A nanobody against a Phytoplasma sigma factor

The target is a sigma-70 family RNA polymerase sigma factor from Candidatus Phytoplasma stylosanthis, or possibly one domain of it.

Target sequence: MIKKAFLKKAKTRETEKLLTLFLKDKKNLKLRDKIIKNYEEFVWKMVHSFQYYPKVIEKQDLFQEGILGLPKVLHKYEDIRYSFLNYAIDIIKSNLRELIRKCHIP

Starting nanobody, numbered sequentially along the chain: QVQLQESGGGLVQPGGSLRLSCAASGSTIRFYDVGWYRQAPGKQREPVAISTIRGITTYAEPVKGRFTISRDNAQNKVYLQMNSLKPEDTAVYYCWLKDGFTGQESWGQGTQVTVSS

A model of the two together, with the target as the first chain:
């Protein structure tokens, strides 16, 4: 419990610094990759929270689709005073729901 | 910036096979459309095979059924398996990436493929 909270806080501080640098240089794809790497655990948690999806979809497929939402959000994100994660949650959920929808009959 | 280095080209007899590789550095390819283009002498560079960030593949009509594009996001590599090669496949083959979110393109220096008896 305490160890997990400490790790989350340390990762959040690093990620906020990287976000600040990225806002100054949105062409820096190494920064983009590093920021997204720091959110991988969160995306996995969102994937694991989905209860209903077709059996043909593996969790790795959901994870990849969720991760693809992050570059989209990063290039639209403009102000570090607002939570990047809150902004990203809606986009990640939308991507996961769209993958699930595509695997159902139209 | 993403840097691309092709390898695997060479001289091969008609009916033979080659596997081209493209090593990417500077960013992960999982956020890119990836592909192979080719340019024969005196002709314009043309697309050969493309794999989108979501894994949709398209092929130029002359290579359908003979060529297969694949990617390895973990190793940051793109491949082109070329089977049943014909003399008209002779060209310089270029690895290509397009950032799926910014549209920025990156090109390799090319690798020569020559199909001749």
């Amino acid at each position: 419990m305490i160890k997990k909270a400490f790790l989350k806080k340390a990762k959040t501080r690093e990620t906020e610094k990287l976000l600040t640098l990225f806002l100054k240089d949105k062409k820096n794809l190494k920064l983009r990759d590093k920021i997204i790497k720091n959110y991988e655990e969160f995306v996995w948690k969102m994937v694991h929270s989905f209860q209903y999806y077709p059996k043909v979809i593996e969790k790795q497929d959901l994870f990849q689709e969720g991760i693809l939402g992050l570059p989209k959000v990063l290039h639209k994100y403009e102000d570090i005073r607002y939570s990047f994660l809150n902004y990203a949650i809606d986009i990640i959920k939308s991507n996961l729901r769209e993958l699930i929808r595509k695997c159902h009959i139209p | 910036q993403v840097q691309l280095q092709e390898s695997g080209g060479g001289l091969v007899q008609p009916g033979g096979s080659l596997r081209l590789s493209c090593a990417a550095s500077g960013s992960t390819i999982r956020f890119y459309d990836v592909g192979w283009y080719r340019q024969a002498p005196g002709k314009q560079r043309e697309p050969v095979a493309i794999s989108t960030i979501r894994g949709i593949t398209t092929y130029a009509e002359p290579v359908k059924g003979r060529f297969t594009i694949s990617r390895d996001n973990a190793q940051n590599k793109v491949y082109l398996q070329m089977n049943s090669l014909k003399p008209e496949d002779t060209a310089v083959y270029y690895c290509w990436l397009k950032d799926g979110f910014t549209g920025q393109e990156s090109w390799g220096q090319g690798t020569q493929v020559t199909v001749s008896s």

All structures and binding changes described here are computed by a model, and none is measured.

1. We swap Y32V in the nanobody's CDR1 and R54Y in CDR2, and the variant is predicted to bind worse than the starting design. Binder Y32 only grazes target L29 and R32, but binder R54 forms a salt bridge with target E65 and lies against L68. Tyrosine has no positive charge to offer E65. That may be the cost, though the model cannot place this variant reliably, so we have no new contacts to inspect.

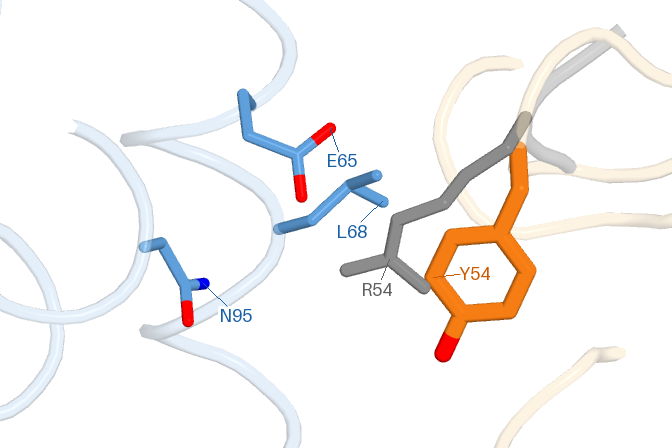
R54Y beside target E65, L68 and N95, with the old side chain in gray, the new one in orange and target residues in blue. Each close-up shows one of several predicted models, with close polar atoms joined by dashes; some don't hold up in repeat predictions, and the text doesn't count them.

2. Next, R54Y comes with T28H in CDR1. Predicted binding is far worse, and the pose is again uncertain. In the starting design, the backbone of binder T28 hydrogen-bonds to target D33. Histidine keeps those backbone atoms, but its ring could displace the loop, and the salt bridge to E65 is removed as well.

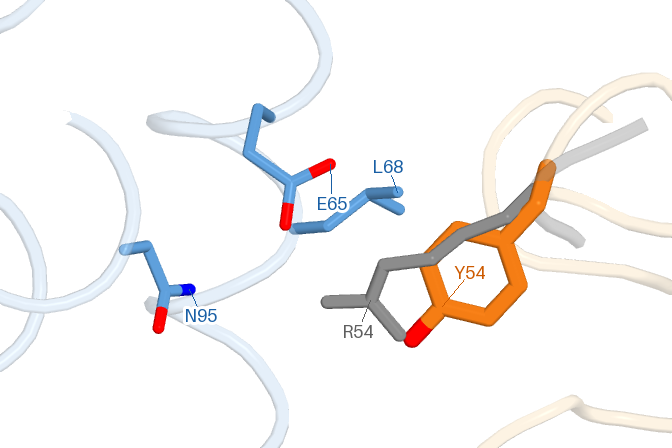
R54Y with target E65, L68 and N95.

3. With G26S and F31Y, both in CDR1, the variant is predicted to bind about the same. Binder position 26 brushes target K30 either way. Binder F31 nestles among target R32, I36, I67, L68 and P71, a mostly nonpolar patch, and tyrosine keeps much of this, giving up R32 and L68 while reaching D33. Binder R30 picks up target F63 and Q64, and binder Y32 gains a hydrogen bond to D33 as T28 loses its own. The changes seem to cancel, so we keep the starting design.

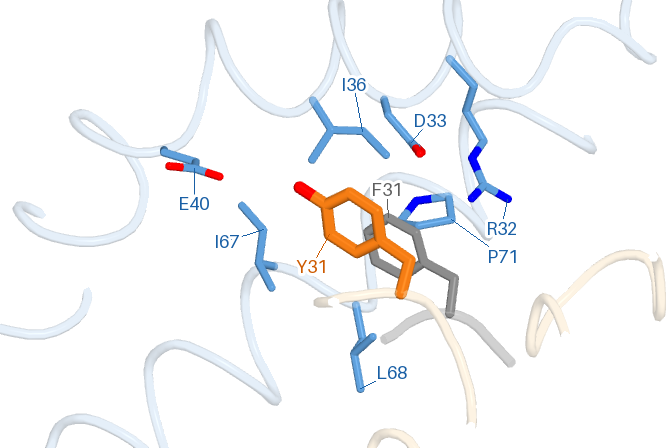
F31Y among target R32, D33, I36, I67, L68 and P71.

4. The swaps R30Y in CDR1 and F101L in CDR3 give a variant predicted to bind much worse. Binder R30 pairs with target E40 and rests on I67, while binder F101 covers target L68, P71 and K72. We remove a charge from one loop and a broad, flat ring from the other. With no dependable pose, we cannot say which matters more.

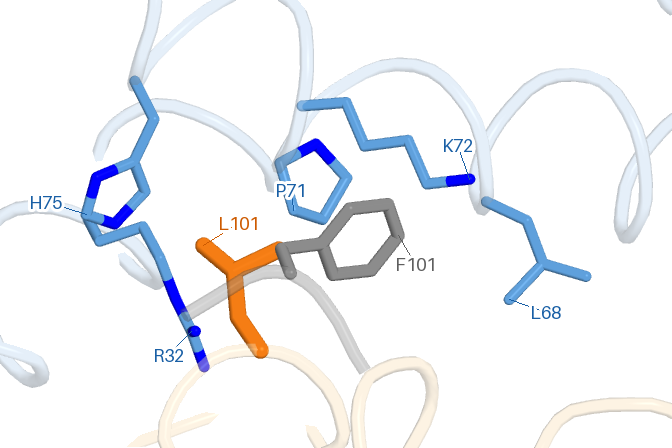
F101L near target L68, P71, K72 and H75.

5. Now a single swap, D99N in CDR3, and the variant is predicted to bind far worse. Binder D99 makes a salt bridge with target R32. Asparagine is nearly the same size and shape but is neutral, and with it the model no longer finds a convincing complex. We can infer that the negative charge itself matters here.

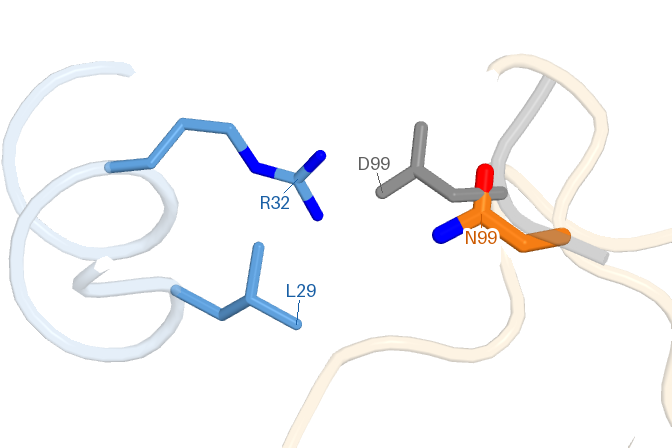
D99N beside target L29 and R32.

6. Combining R54K with D99V also leads to much worse predicted binding, with no settled placement. Lysine keeps the positive charge that faces target E65, while valine cannot pair with target R32. Since a gentler swap at binder position 99 is so costly alone, we learn little about lysine at 54.

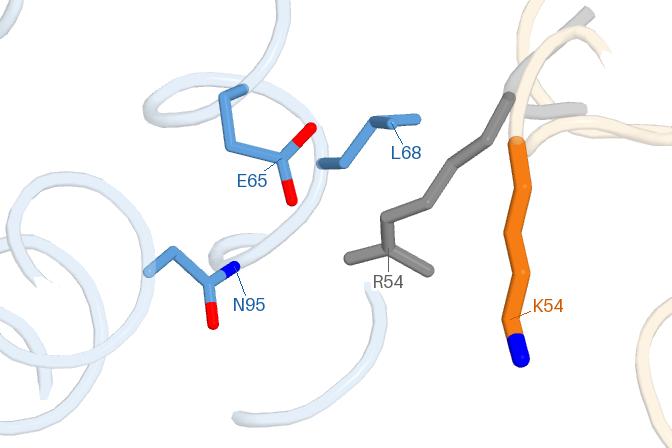
R54K near target E65, L68 and N95, with the variant laid onto the earlier design's pose.

7. Here we have T28K and D99Y, and the model expects far worse binding. Lysine could in principle suit target D33, which the backbone of binder T28 engages. But tyrosine removes the charge that meets target R32, and the docking is too uncertain to show what the lysine does.

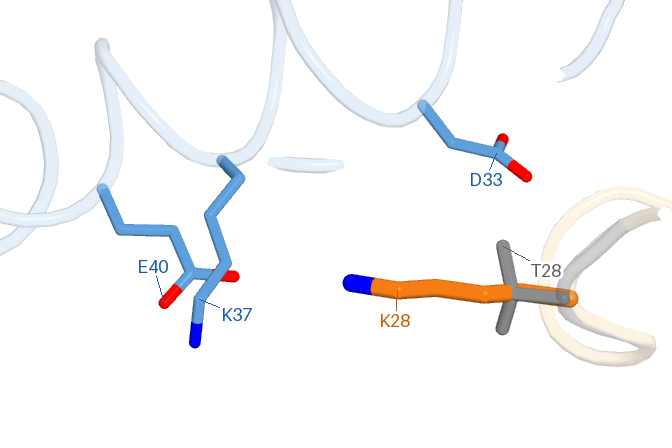
T28K near target D33, K37 and E40, with the variant overlaid on the earlier design's pose.

8. The variant with T28V and D99P is predicted to bind much worse too, and its position on the target is unresolved. Valine preserves the shape of threonine near target D33, while proline removes the acid facing target R32 and constrains the CDR3 backbone. The lost charge is the common thread among the swaps at binder position 99.

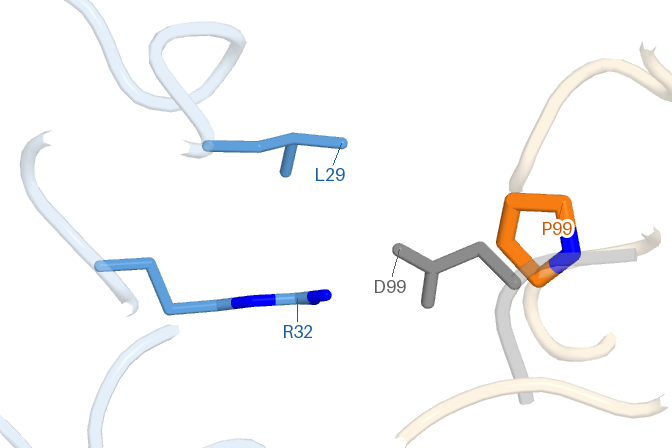
D99P near target L29 and R32, with the variant superimposed on the earlier design's pose.

9. We swap Y32H alone in CDR1, and this variant is predicted to bind better. Like tyrosine, histidine only skims target L29 and R32, so its own contacts don't explain the gain. Its neighbors do change: binder R30 leaves target E40 to lie against Q64 and hydrogen-bond with it, and binder F31 adds contact with target D33. Perhaps the smaller ring lets the loop settle differently. This becomes the best design so far.

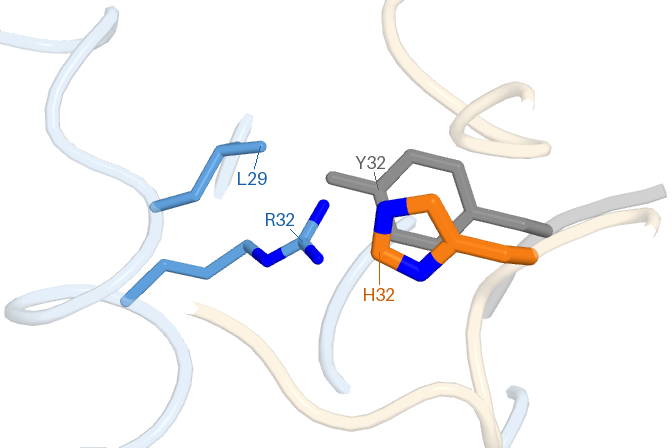
Y32H beside target L29 and R32.

10. On that background we add G26D and R30A in CDR1, and predicted binding gets worse. Binder D26 gains a salt bridge with target K30, which glycine hardly reached. But alanine at binder position 30 loses the arginine's hold on target Q64 and only grazes L68, and binder S27 slips off target L29. A new charge pair apparently cannot make up for these losses, so neither swap is kept.

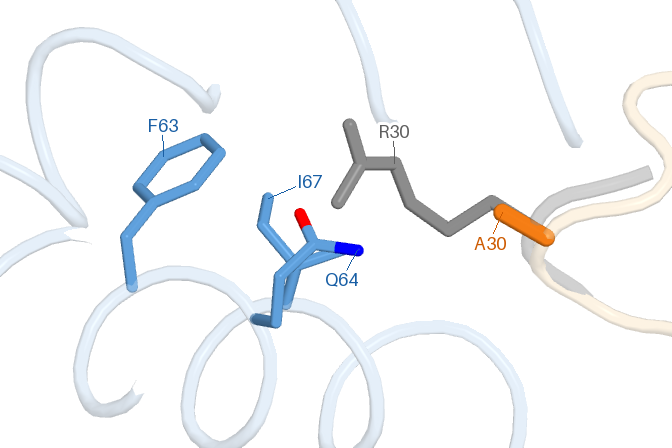
R30A near target F63, Q64 and I67.

11. Pairing S27T in CDR1 with R54Y yields a variant predicted to bind far worse, with no trustworthy pose. Binder S27 sits against target L29 and hydrogen-bonds to D33, and threonine keeps the hydroxyl but adds a methyl that might crowd them. R54Y again removes the partner of target E65. Its recurrence in poorer variants makes it suspect, although we never see it alone.

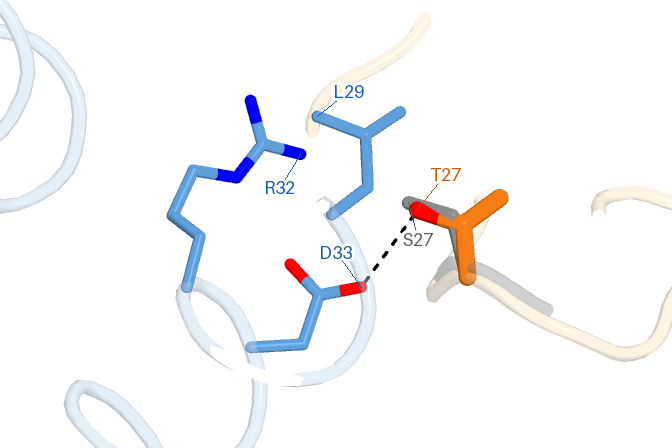
S27T beside target L29, R32 and D33.

12. Two neighboring CDR3 swaps, F101Y and T102V, produce a variant predicted to bind better. Binder Y101 keeps its ring against target P71 and K72, and now hydrogen-bonds to the backbone of L68, something phenylalanine's side chain cannot do. Binder V102 meets target H75 as threonine did, with a methyl replacing the hydroxyl. Meanwhile, binder R30 moves from target Q64 to I67. Either swap could be helping, and both join Y32H in the best design so far.

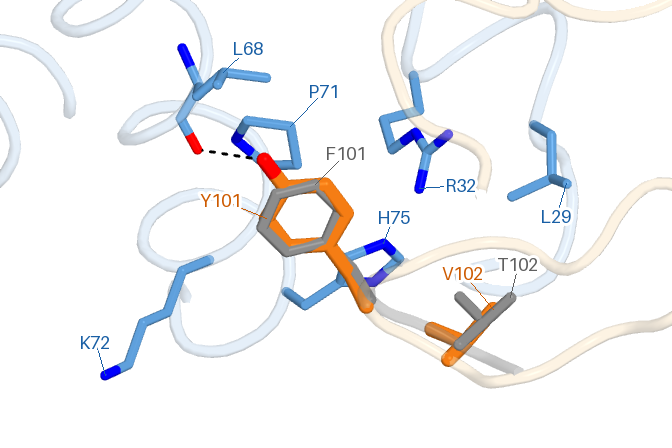
F101Y and T102V with target L68, P71, K72 and H75.

13. We try I53S in CDR2 with the reversal V102T, and the variant is predicted to bind much worse. Binder I53 leans on target L68, whereas serine makes only glancing contact with Q64 and L68. Threonine at binder position 102 leaves target H75 and just brushes K26 and R32. Binder Y101 reaches H75 instead, and F31 loses target D33. Both swaps trade a nonpolar side chain for a polar one, which plausibly loosens the fit, though threonine does reach H75 in the starting design.

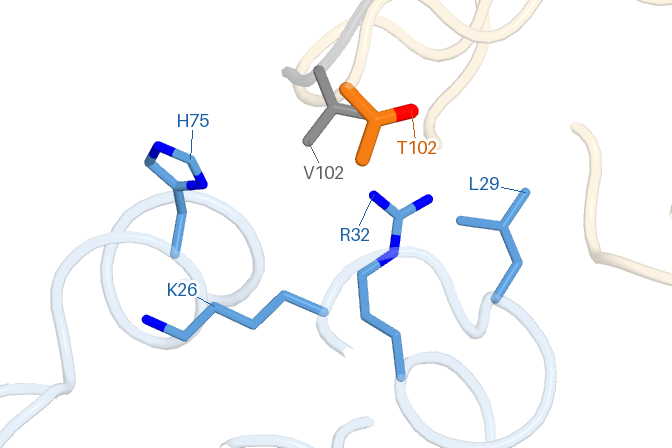
V102T with target K26, L29, R32 and H75.

14. With Y101F and Q104E in CDR3, the prediction is for worse binding. Binder F101 still covers target L68, P71 and K72 but lacks the hydrogen bond to the L68 backbone. Binder Q104 is peripheral, close to target K27 and L29, and glutamate only skims L29, forming no salt bridge. Binder R30 gains contacts with target F63 and Q64, without a net benefit. This fits a useful role for the tyrosine hydroxyl, although Q104E may share the cost.

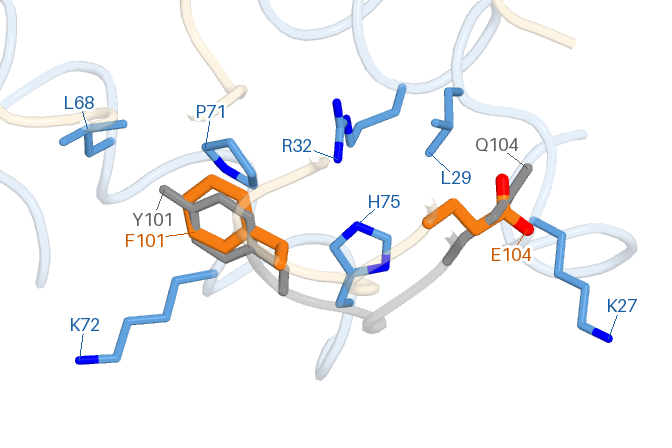
Y101F and Q104E with target K27, L29, L68, P71 and K72.

15. Swapping R30F in CDR1 and V102I in CDR3 gives a variant predicted to bind better. In the best design so far, binder R30 pairs with target E40 and touches I67. Phenylalanine gives up that salt bridge and spreads over Q64, I67 and L68, a largely nonpolar helical surface that should suit a ring. Binder I102 stays on target H75 with a slightly larger side chain. Binder D99 adds contact with target L29, while F31 loses target R32 and D33. We cannot divide the credit, and we carry both swaps forward.

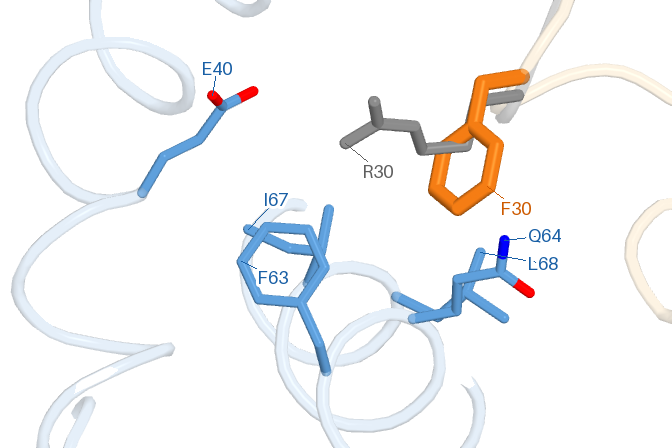
R30F with target E40, Q64, I67 and L68.

16. We make G26D and F31W in CDR1, and the variant is predicted to bind far worse. Binder D26 again pairs with target K30, and W31 touches the same target residues as phenylalanine: I36, I67, L68 and P71. Yet binder T28 no longer lies against target D33, and R54 comes off L68. The bulkier ring may push its neighbors away, or losing glycine may strain the loop, but the contacts alone hardly explain so large a drop.

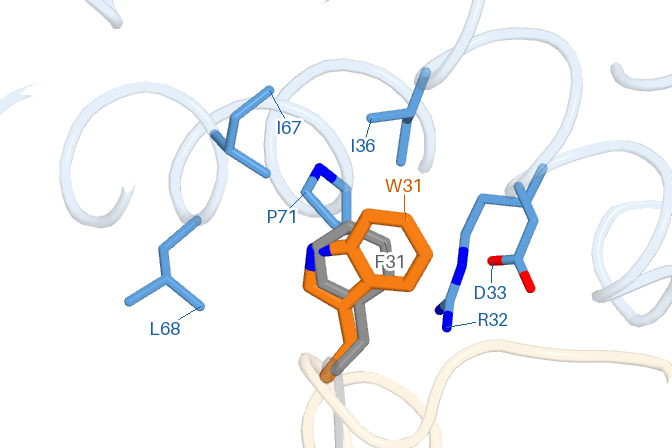
F31W among target I36, I67, L68 and P71.

The best design overall is variant 15, which carries R30F, Y32H, F101Y and T102I. It is predicted to bind far better than the start, with a confidently modelled interface.

Final nanobody: QVQLQESGGGLVQPGGSLRLSCAASGSTIFFHDVGWYRQAPGKQREPVAISTIRGITTYAEPVKGRFTISRDNAQNKVYLQMNSLKPEDTAVYYCWLKDGYIGQESWGQGTQVTVSS

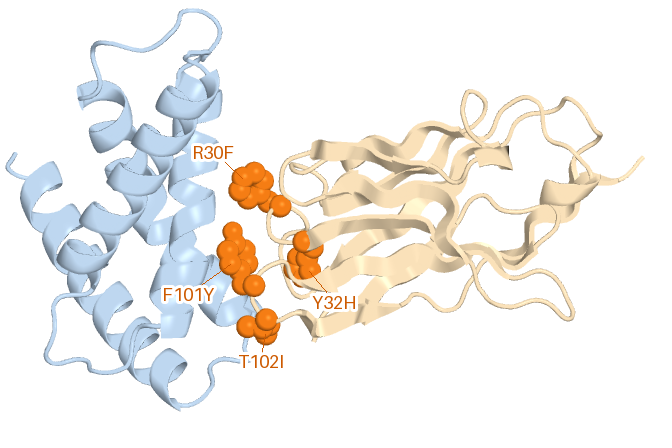
The whole final complex, with the target in pale blue, the binder in pale orange and the side chains that differ from the start as orange spheres.

So what does this target want? The predictions favor nonpolar cover for the helical surface around target I67, L68 and P71, supplied by binder F30, F31 and I53. In CDR3, they favor tyrosine at 101, with a hydrogen bond to the target's L68 backbone, and a branched nonpolar side chain at 102 against target H75. They also favor histidine over tyrosine at binder position 32, apparently for indirect reasons.

Among the polar contacts, the clearest preference is for an acid at binder position 99, facing target R32. The predictions also favor keeping binder R54 opposite target E65, and S27 and T28 beside target D33, though none of these is changed alone. Not every salt bridge is needed: the best design does without the one to target E40, and both variants that add one to target K30 have worse predicted binding. Above all, the predictions argue against neutralizing binder D99. More tentatively, because these swaps come in pairs, they argue against tyrosine at binder position 54, small side chains at 30 and 53, and tryptophan at 31.